The target is a CRM domain-containing protein from Methanocella.

Target sequence: METKRILELRGQAAKIEASTHVGKNGVTPSLIDELKRQLKDNKLIKVKLLKSAVEAMPREELAKELAEKTRSELIEVKGNTVVLFKR

Starting nanobody, numbered sequentially along the chain: QVQLVESGGGLVQPGGSLRLSCAASGFDFSSYTMYWVRQPPGKGLEWVSGIDDTESEKIYADSVEGRFTIIRDNDKKMVYLQMTSLKTEDTAVYYCAKGGPYFSTRSLDYEGQGTQVTVSS

The two are predicted to dock like this:
Amino acid sequence: METKRILELRGQAAKIEASTHVGKNGVTPSLIDELKRQLKDNKLIKVKLLKSAVEAMPREELAKELAEKTRSELIEVKGNTVVLFKR
Amino acid sequence: QVQLVESGGGLVQPGGSLRLSCAASGFDFSSYTMYWVRQPPGKGLEWVSGIDDTESEKIYADSVEGRFTIIRDNDKKMVYLQMTSLKTEDTAVYYCAKGGPYFSTRSLDYEGQGTQVTVSS
């Protein structure tokens, strides 16, 4: 993905709220199924990582796993917020 | 049939406190996340707070964090919202909502009439 496109998507993501919070159970199959459904509907989504999730696995690793398992592109990791995009 | 009955709303002054209650029936209450959502006058619904199945994790919208506390009682099938330091911006109809097994605002079911909270000086 081109850098210009990533910056545009980050600008869009700043205006949306997190639709999903990842907690103590981390990245589960049911969570992934829901995120895939959301990505199909909205293309660009924001996910918040709760303290319990980050304590179990570093946020960069969580973000990578979320993108890989949802077959989406990782647009941004900012604080404990992850932005995913599916074309 | 999922049934959610909200109560405890009223008129309070800014800075005041109020506790909302939600009685739930018609589903396996202890298996689902629960939420409070609200509809301010002339606006769409916005989520306020969520709680996981075991009360081990609670989430709050930025606008209410530190002021509101969500509580559940799985034995009584009740959800509560303890509100403190109320602001006029908190004026809304408040609804209890059944979520899924994970925190998502895209899977909320709400069936009740809601309870009116009015914060006015």
């Amino acid at each position: 993905m081109e850098t210009k496109r990533i910056l545009e998507l980050r600008g869009q993501a700043a205006k949306i709220e997190a639709s999903t919070h990842v907690g103590k159970n981390g990245v589960t199959p049911s969570l992934i199924d829901e995120l895939k459904r959301q990505l199909k509907d909205n293309k660009l989504i924001k996910v918040k990582l709760l303290k319990s999730a980050v304590e179990a696995m570093p946020r960069e690793e969580l973000a990578k796993e979320l993108a890989e398992k949802t077959r989406s592109e990782l647009i941004e990791v900012k604080g404990n917020t992850v932005v995913l995009f599916k074309r | 049939q999922v049934q959610l009955v909200e109560s405890g709303g009223g008129l309070v002054q800014p800075g005041g406190s109020l506790r909302l209650s939600c009685a739930a029936s018609g589903f396996d209450f202890s298996s689902y996340t629960m939420y409070w959502v609200r509809q301010p006058p002339g606006k769409g619904l916005e989520w306020v707070s969520g709680i996981d199945d075991t009360e081990s994790e609670k989430i709050y919208a930025d606008s209410v964090e530190g002021r509101f506390t969500i509580i559940r009682d799985n034995d009584k099938k009740m959800v509560y919202l303890q509100m403190t330091s109320l602001k006029t911006e908190d004026t809304a109809v408040y609804y209890c909502a059944k979520g899924g097994p994970y925190f998502s605002t895209r899977s909320l079911d709400y069936e009740g009439q809601g309870t009116q909270v009015t914060v006015s000086s």

Nothing here is measured in a lab: every structure and every effect is a computer prediction.

## Candidate 1

Hypothetically, would F103Q with R106N make this binder worse or better? Worse, in the prediction, so the start remains the baseline. These swaps take an aromatic ring and a positive charge from CDR3, the third binding loop. Neither design docks reliably, so contacts cannot explain the decline.

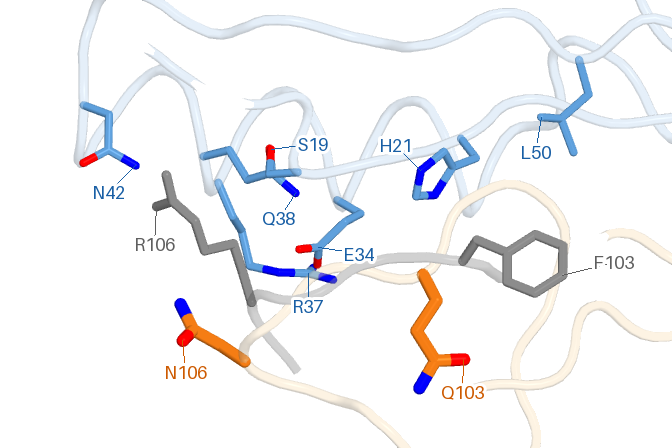
F103Q and R106N near target H21, Q38 and L50, with old side chains gray, new ones orange and target residues blue. These views use one predicted model apiece and draw its polar contacts as dashes; the text counts only contacts that most of the models share.

## Candidate 2

Should we consider T54Q with S104Q a downgrade from the baseline? Yes, a predicted downgrade. Two small hydroxyl side chains, in CDR2 and CDR3, become longer amides. With no dependable placement for either design, we cannot tell which swap matters or why.

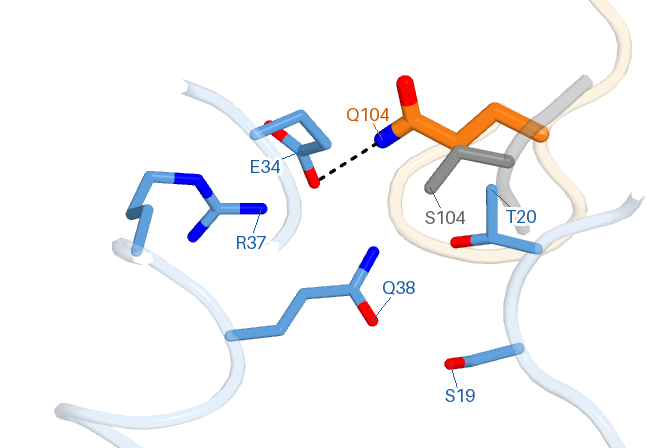
S104Q near target S19, E34 and Q38.

## Candidate 3

Suppose we introduce Y102F: what happens to binding? It is predicted to improve, and this becomes the baseline. The swap removes only a hydroxyl from a CDR3 ring, yet the binder now has a well-defined position, with its F102 against target helix residues S30, L31 and E34. Perhaps the plain ring settles more easily beside the target's nonpolar L31.

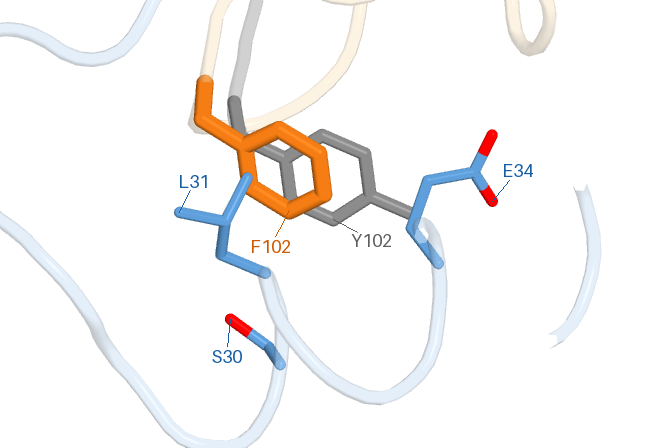
Y102F beside target S30, L31 and E34.

## Candidate 4

Would T105R make binding worse or better? The prediction is worse. Binder T105 forms a backbone-to-backbone hydrogen bond with target S19, whereas the arginine variant cannot be placed reliably. Arginine has the same backbone atoms, so its long, charged side chain may be what disturbs the fit.

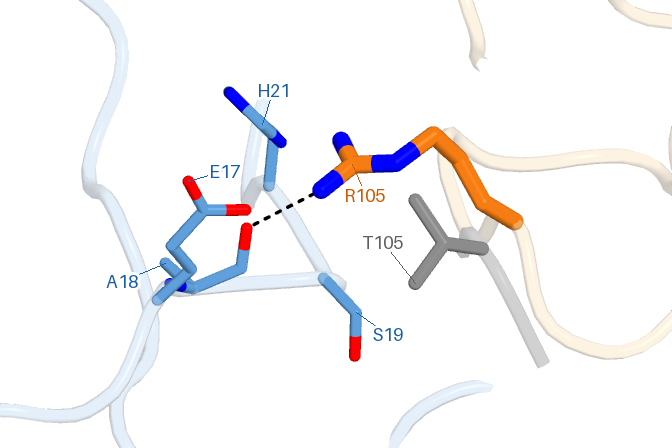
T105R near target E17, A18 and S19.

## Candidate 5

Is F102L a downgrade? Yes, as computed. Binder F102 touches target S30, L31 and E34, while leucine reaches only E34. Binder D53 also loses its salt bridge to target K24. Being hydrophobic is apparently not enough here; reaching along the helix may count for more.

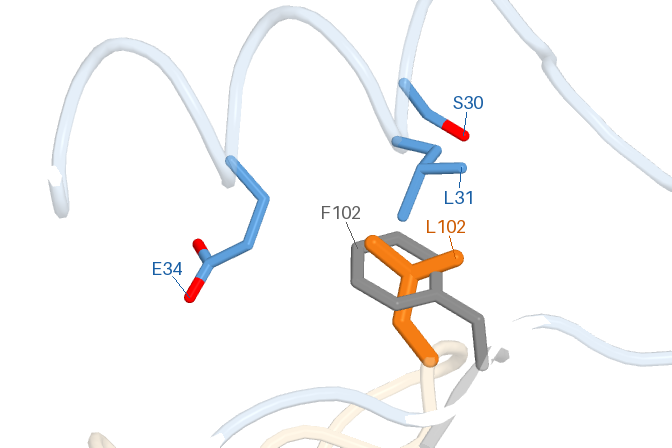
F102L beside target S30, L31 and E34.

## Candidate 6

Suppose CDR2 takes E57L: what follows? Predicted binding weakens sharply. Binder E57 rests against target G23 and L50 and hydrogen-bonds to target S52 and the K24 backbone. Leucine's side chain can make neither bond, which plausibly explains why the variant finds no convincing fit.

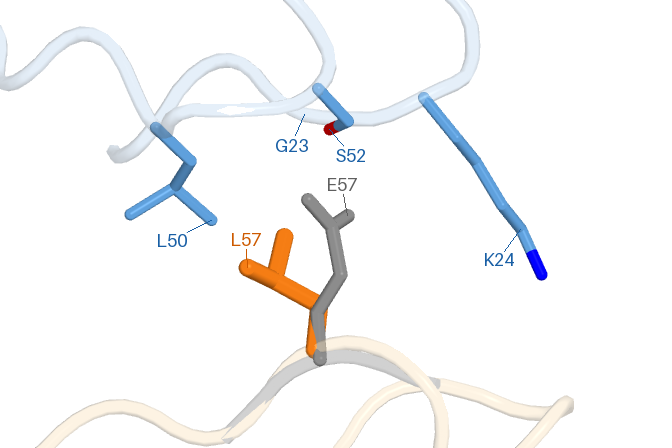
E57L, laid onto the earlier design's pose, with target G23, K24, L50 and S52.

## Candidate 7

Would S56G with T105D leave the binder worse off or better? Far worse, by the prediction. Binder S56 only grazes target K24, and binder T105 pairs with the target's S19 backbone; afterward, the docking is uncertain. A looser CDR2 or a new charge in CDR3 could be responsible.

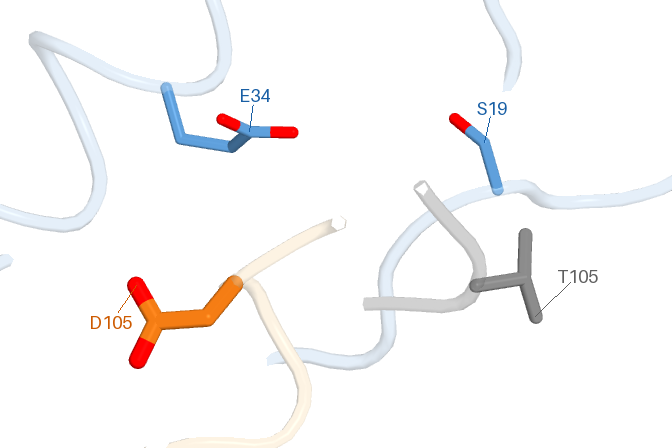
T105D, laid onto the earlier design's pose, with target S19 and E34.

## Candidate 8

Should S104Y count as a step down? Yes, it is predicted to be one. Binder S104 hydrogen-bonds to E34 and Q38 on the target helix, and the variant has no trustworthy placement. Tyrosine keeps a hydroxyl but holds it beyond a bulky ring, probably too far out for the same partners.

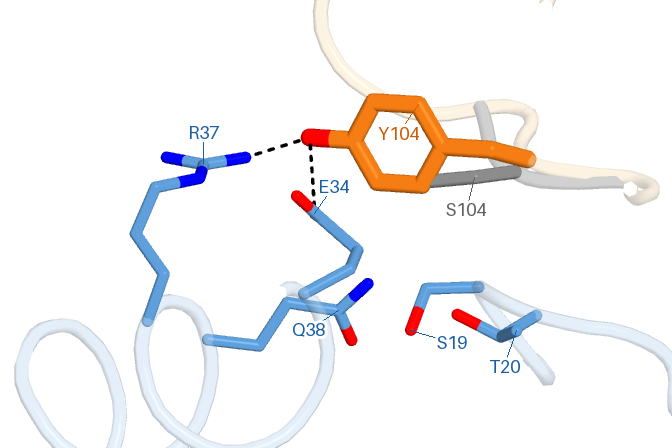
S104Y near target E34, R37 and Q38.

## Candidate 9

Suppose we make D28T and D109Q together: how does binding respond? It is expected to improve, and both swaps join the baseline. Neither position, in CDR1 or late in CDR3, holds a lasting target contact before or after. Removing two negative charges may affect loop shape or overall electrostatics, but the contacts offer no explanation.

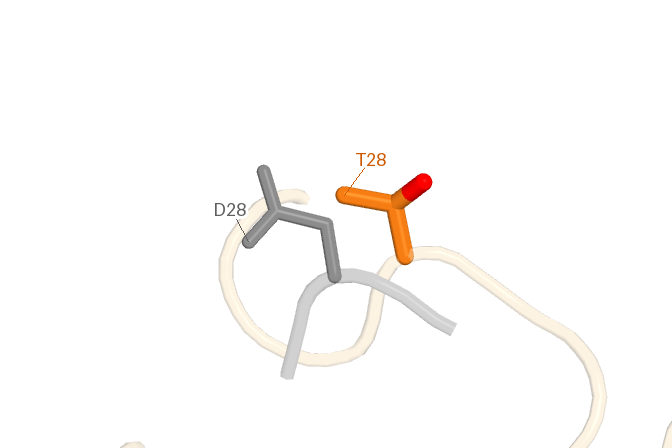
D28T, with no target residue close enough to draw.

## Candidate 10

Hypothetically, is binding worse or better with F103D? Far worse, as modelled. Binder F103 lies against target H21 and L50, and its backbone hydrogen-bonds to that of H21. With aspartate, no clear docking emerges. A short, charged group is presumably a poor cover for the surface that the ring buries.

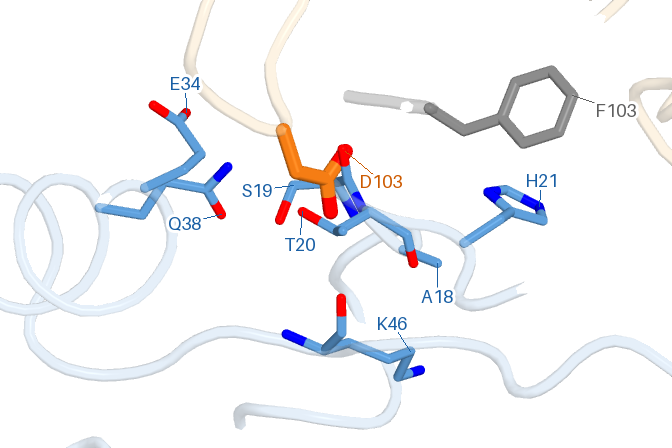
F103D, laid onto the earlier design's pose, with target S19, T20 and H21.

## Candidate 11

Does D52N with F102Y amount to a downgrade? Yes, a large predicted one. Binder D52 forms a salt bridge with target K24, which the neutral asparagine merely brushes, and the bridge from binder D53 disappears too. At 102, tyrosine keeps target S30 and E34 but loses L31. Both swaps may contribute, since tyrosine has already fared worse than phenylalanine here.

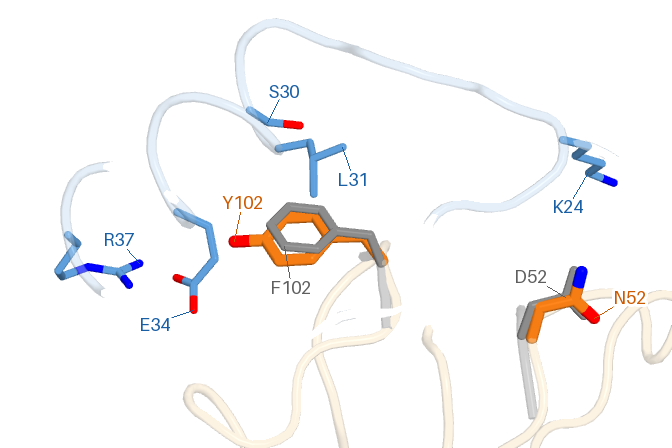
D52N and F102Y with target K24, S30, L31 and E34.

## Candidate 12

Suppose F102W arrives with S104G: what then? Computed binding falls steeply, and the binder's position becomes unclear. Tryptophan enlarges the ring that meets target S30, L31 and E34, while glycine removes the hydroxyl facing target E34 and Q38. Crowding, lost hydrogen bonds or both could account for it.

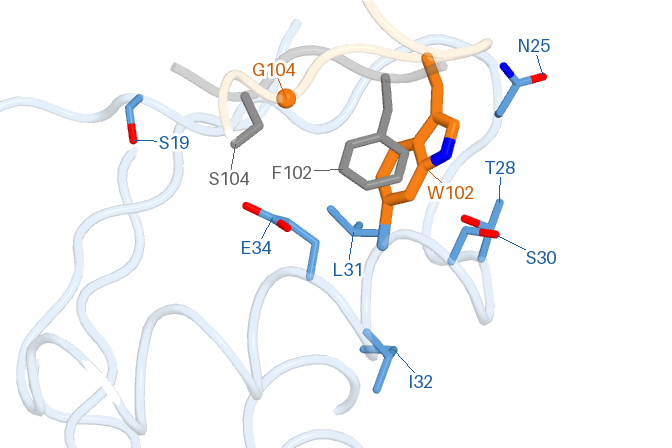
F102W and S104G near target S30, L31 and E34.

## Candidate 13

Would G100V make this binder worse or better? Better, the prediction says, so it is carried forward. Neither residue at 100 touches the target consistently. Nearby, however, binder S104 now nestles against target E34, and binder S107 gains hydrogen bonds to target E34 and R37. Valine restricts the backbone more than glycine does, and may hold CDR3 in a useful shape.

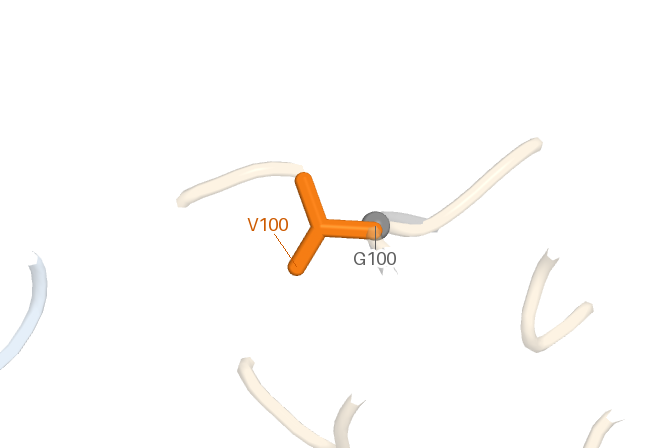
G100V, with no target residue near enough to show.

## Candidate 14

Should we rank F103V with S107H below the baseline? Yes, far below in predicted binding. Valine offers less surface than the ring covering target H21 and L50, and histidine is bulkier than the serine bonded to target E34 and R37. The variant has no reliable docking, and we cannot divide the cost between the swaps.

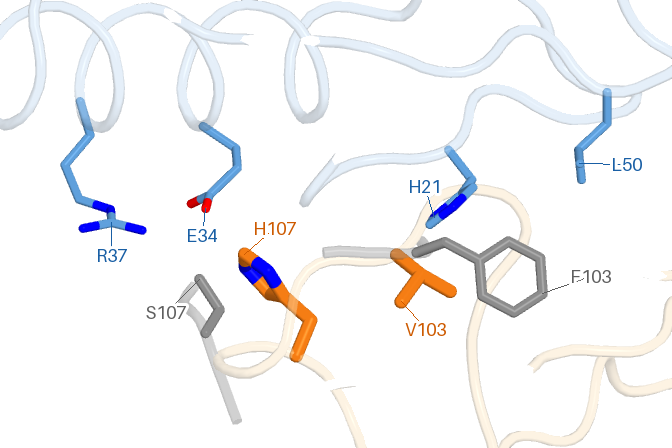
F103V and S107H with target H21, E34, R37 and L50.

## Candidate 15

Suppose we combine E55G and F102E: what happens to binding? It is predicted to improve, and both swaps enter the baseline. Binder position 55 has no persistent contact either way, though neighboring T54 loses a hydrogen bond to target K24. Binder E102 gives up target E34, stays against S30 and L31, and adds a hydrogen bond to S30. Glutamate's carbon stem and polar tip may both suit this spot, but neither swap is tested alone.

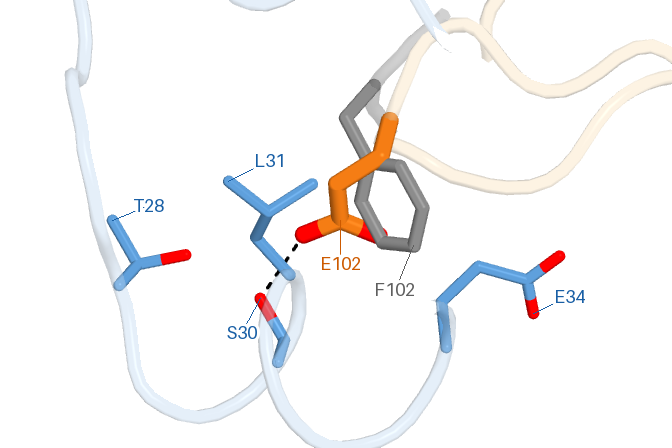
F102E beside target S30, L31 and E34.

## Candidate 16

Is the binder worse or better with S107Y alone? Much worse, as computed. Serine's hydrogen bonds to target E34 and R37 give way to a ring lying on E34, R37 and Q38 and a hydrogen bond to target D41. Binder S104 gains a bond to the target's S19 backbone, while binder W47 loses its contact with target H21. The new contacts apparently fail to repay those lost, perhaps because the ring shifts the binder.

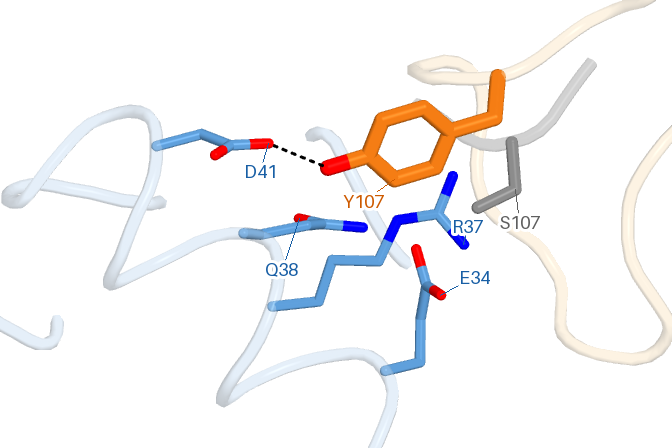
S107Y with target E34, R37, Q38 and D41.

## Candidate 17

Is S104N with T105Y a downgrade? Yes, a severe one in the prediction. In the baseline, binder S104 bonds to target E34 and Q38, and binder T105 holds the target's S19 backbone through both its own backbone and its side chain. The larger pair yields no dependable fit, suggesting that one or both positions have little spare room.

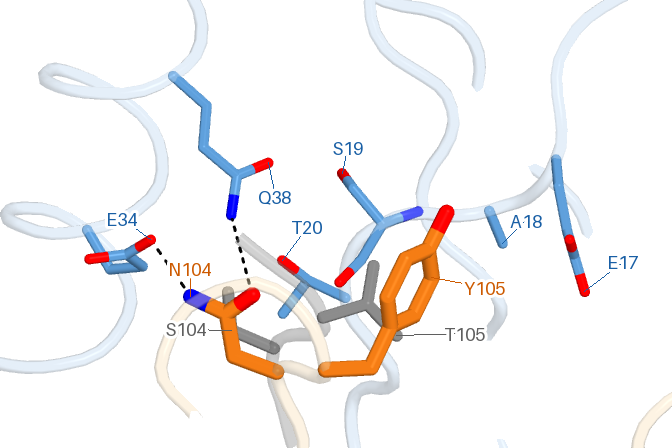
S104N and T105Y near target S19, E34 and Q38.

## Candidate 18

Suppose we introduce S107D: how does binding change? It is expected to weaken greatly. Serine hydrogen-bonds to both target E34 and R37; aspartate forms a salt bridge with R37 but sits close to the negative E34. Binder R106 also leaves target S19, gaining a salt bridge to target D41 while approaching the positive R37. A neutral hydroxyl seems better suited to serving two oppositely charged neighbors.

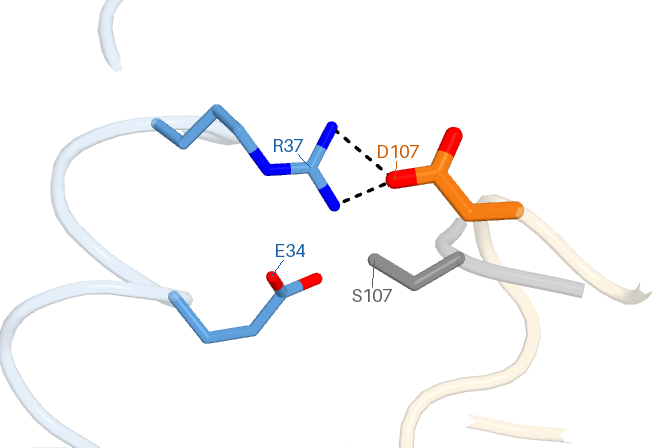
S107D beside target E34 and R37.

## What does this target want?

The best design is candidate 15, predicted to bind far better than the start. Its net swaps are D28T, E55G, G100V, Y102E and D109Q.

Final sequence: QVQLVESGGGLVQPGGSLRLSCAASGFTFSSYTMYWVRQPPGKGLEWVSGIDDTGSEKIYADSVEGRFTIIRDNDKKMVYLQMTSLKTEDTAVYYCAKGVPEFSTRSLQYEGQGTQVTVSS

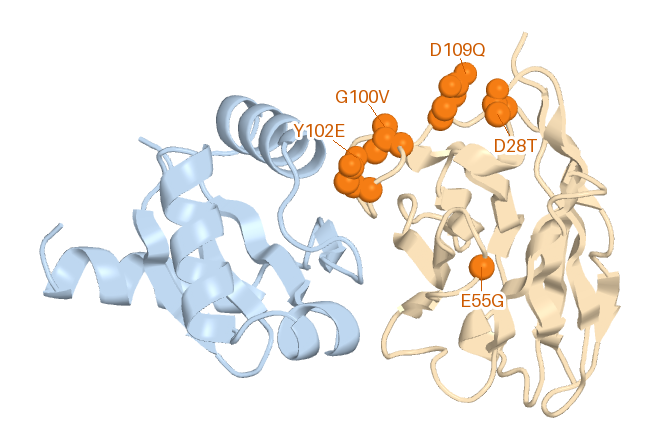
The final complex, with the target pale blue, the binder pale orange and side chains that differ from the start as orange spheres.

In CDR2, the predictions favor acidic side chains. Binder D52 and D53 form salt bridges with target K24, binder S56 adds a hydrogen bond to it, and binder E57 bonds to its backbone and to target S52. On either side of this loop, binder W47 and I59 lean on target H21.

In CDR3, they favor a ring at binder 103 over target H21 and L50, and small hydroxyl residues at 104, 105 and 107, which between them reach target S19, E34, R37 and Q38. Binder 102 does best when it reaches both target S30 and L31, as phenylalanine does and as glutamate does alongside E55G. Valine at 100 appears to help indirectly.

The predictions argue against stripping the acids around target K24, shrinking the ring at binder 103, adding bulk at 104, 105 or 107, and putting a negative charge at 107 beside target E34.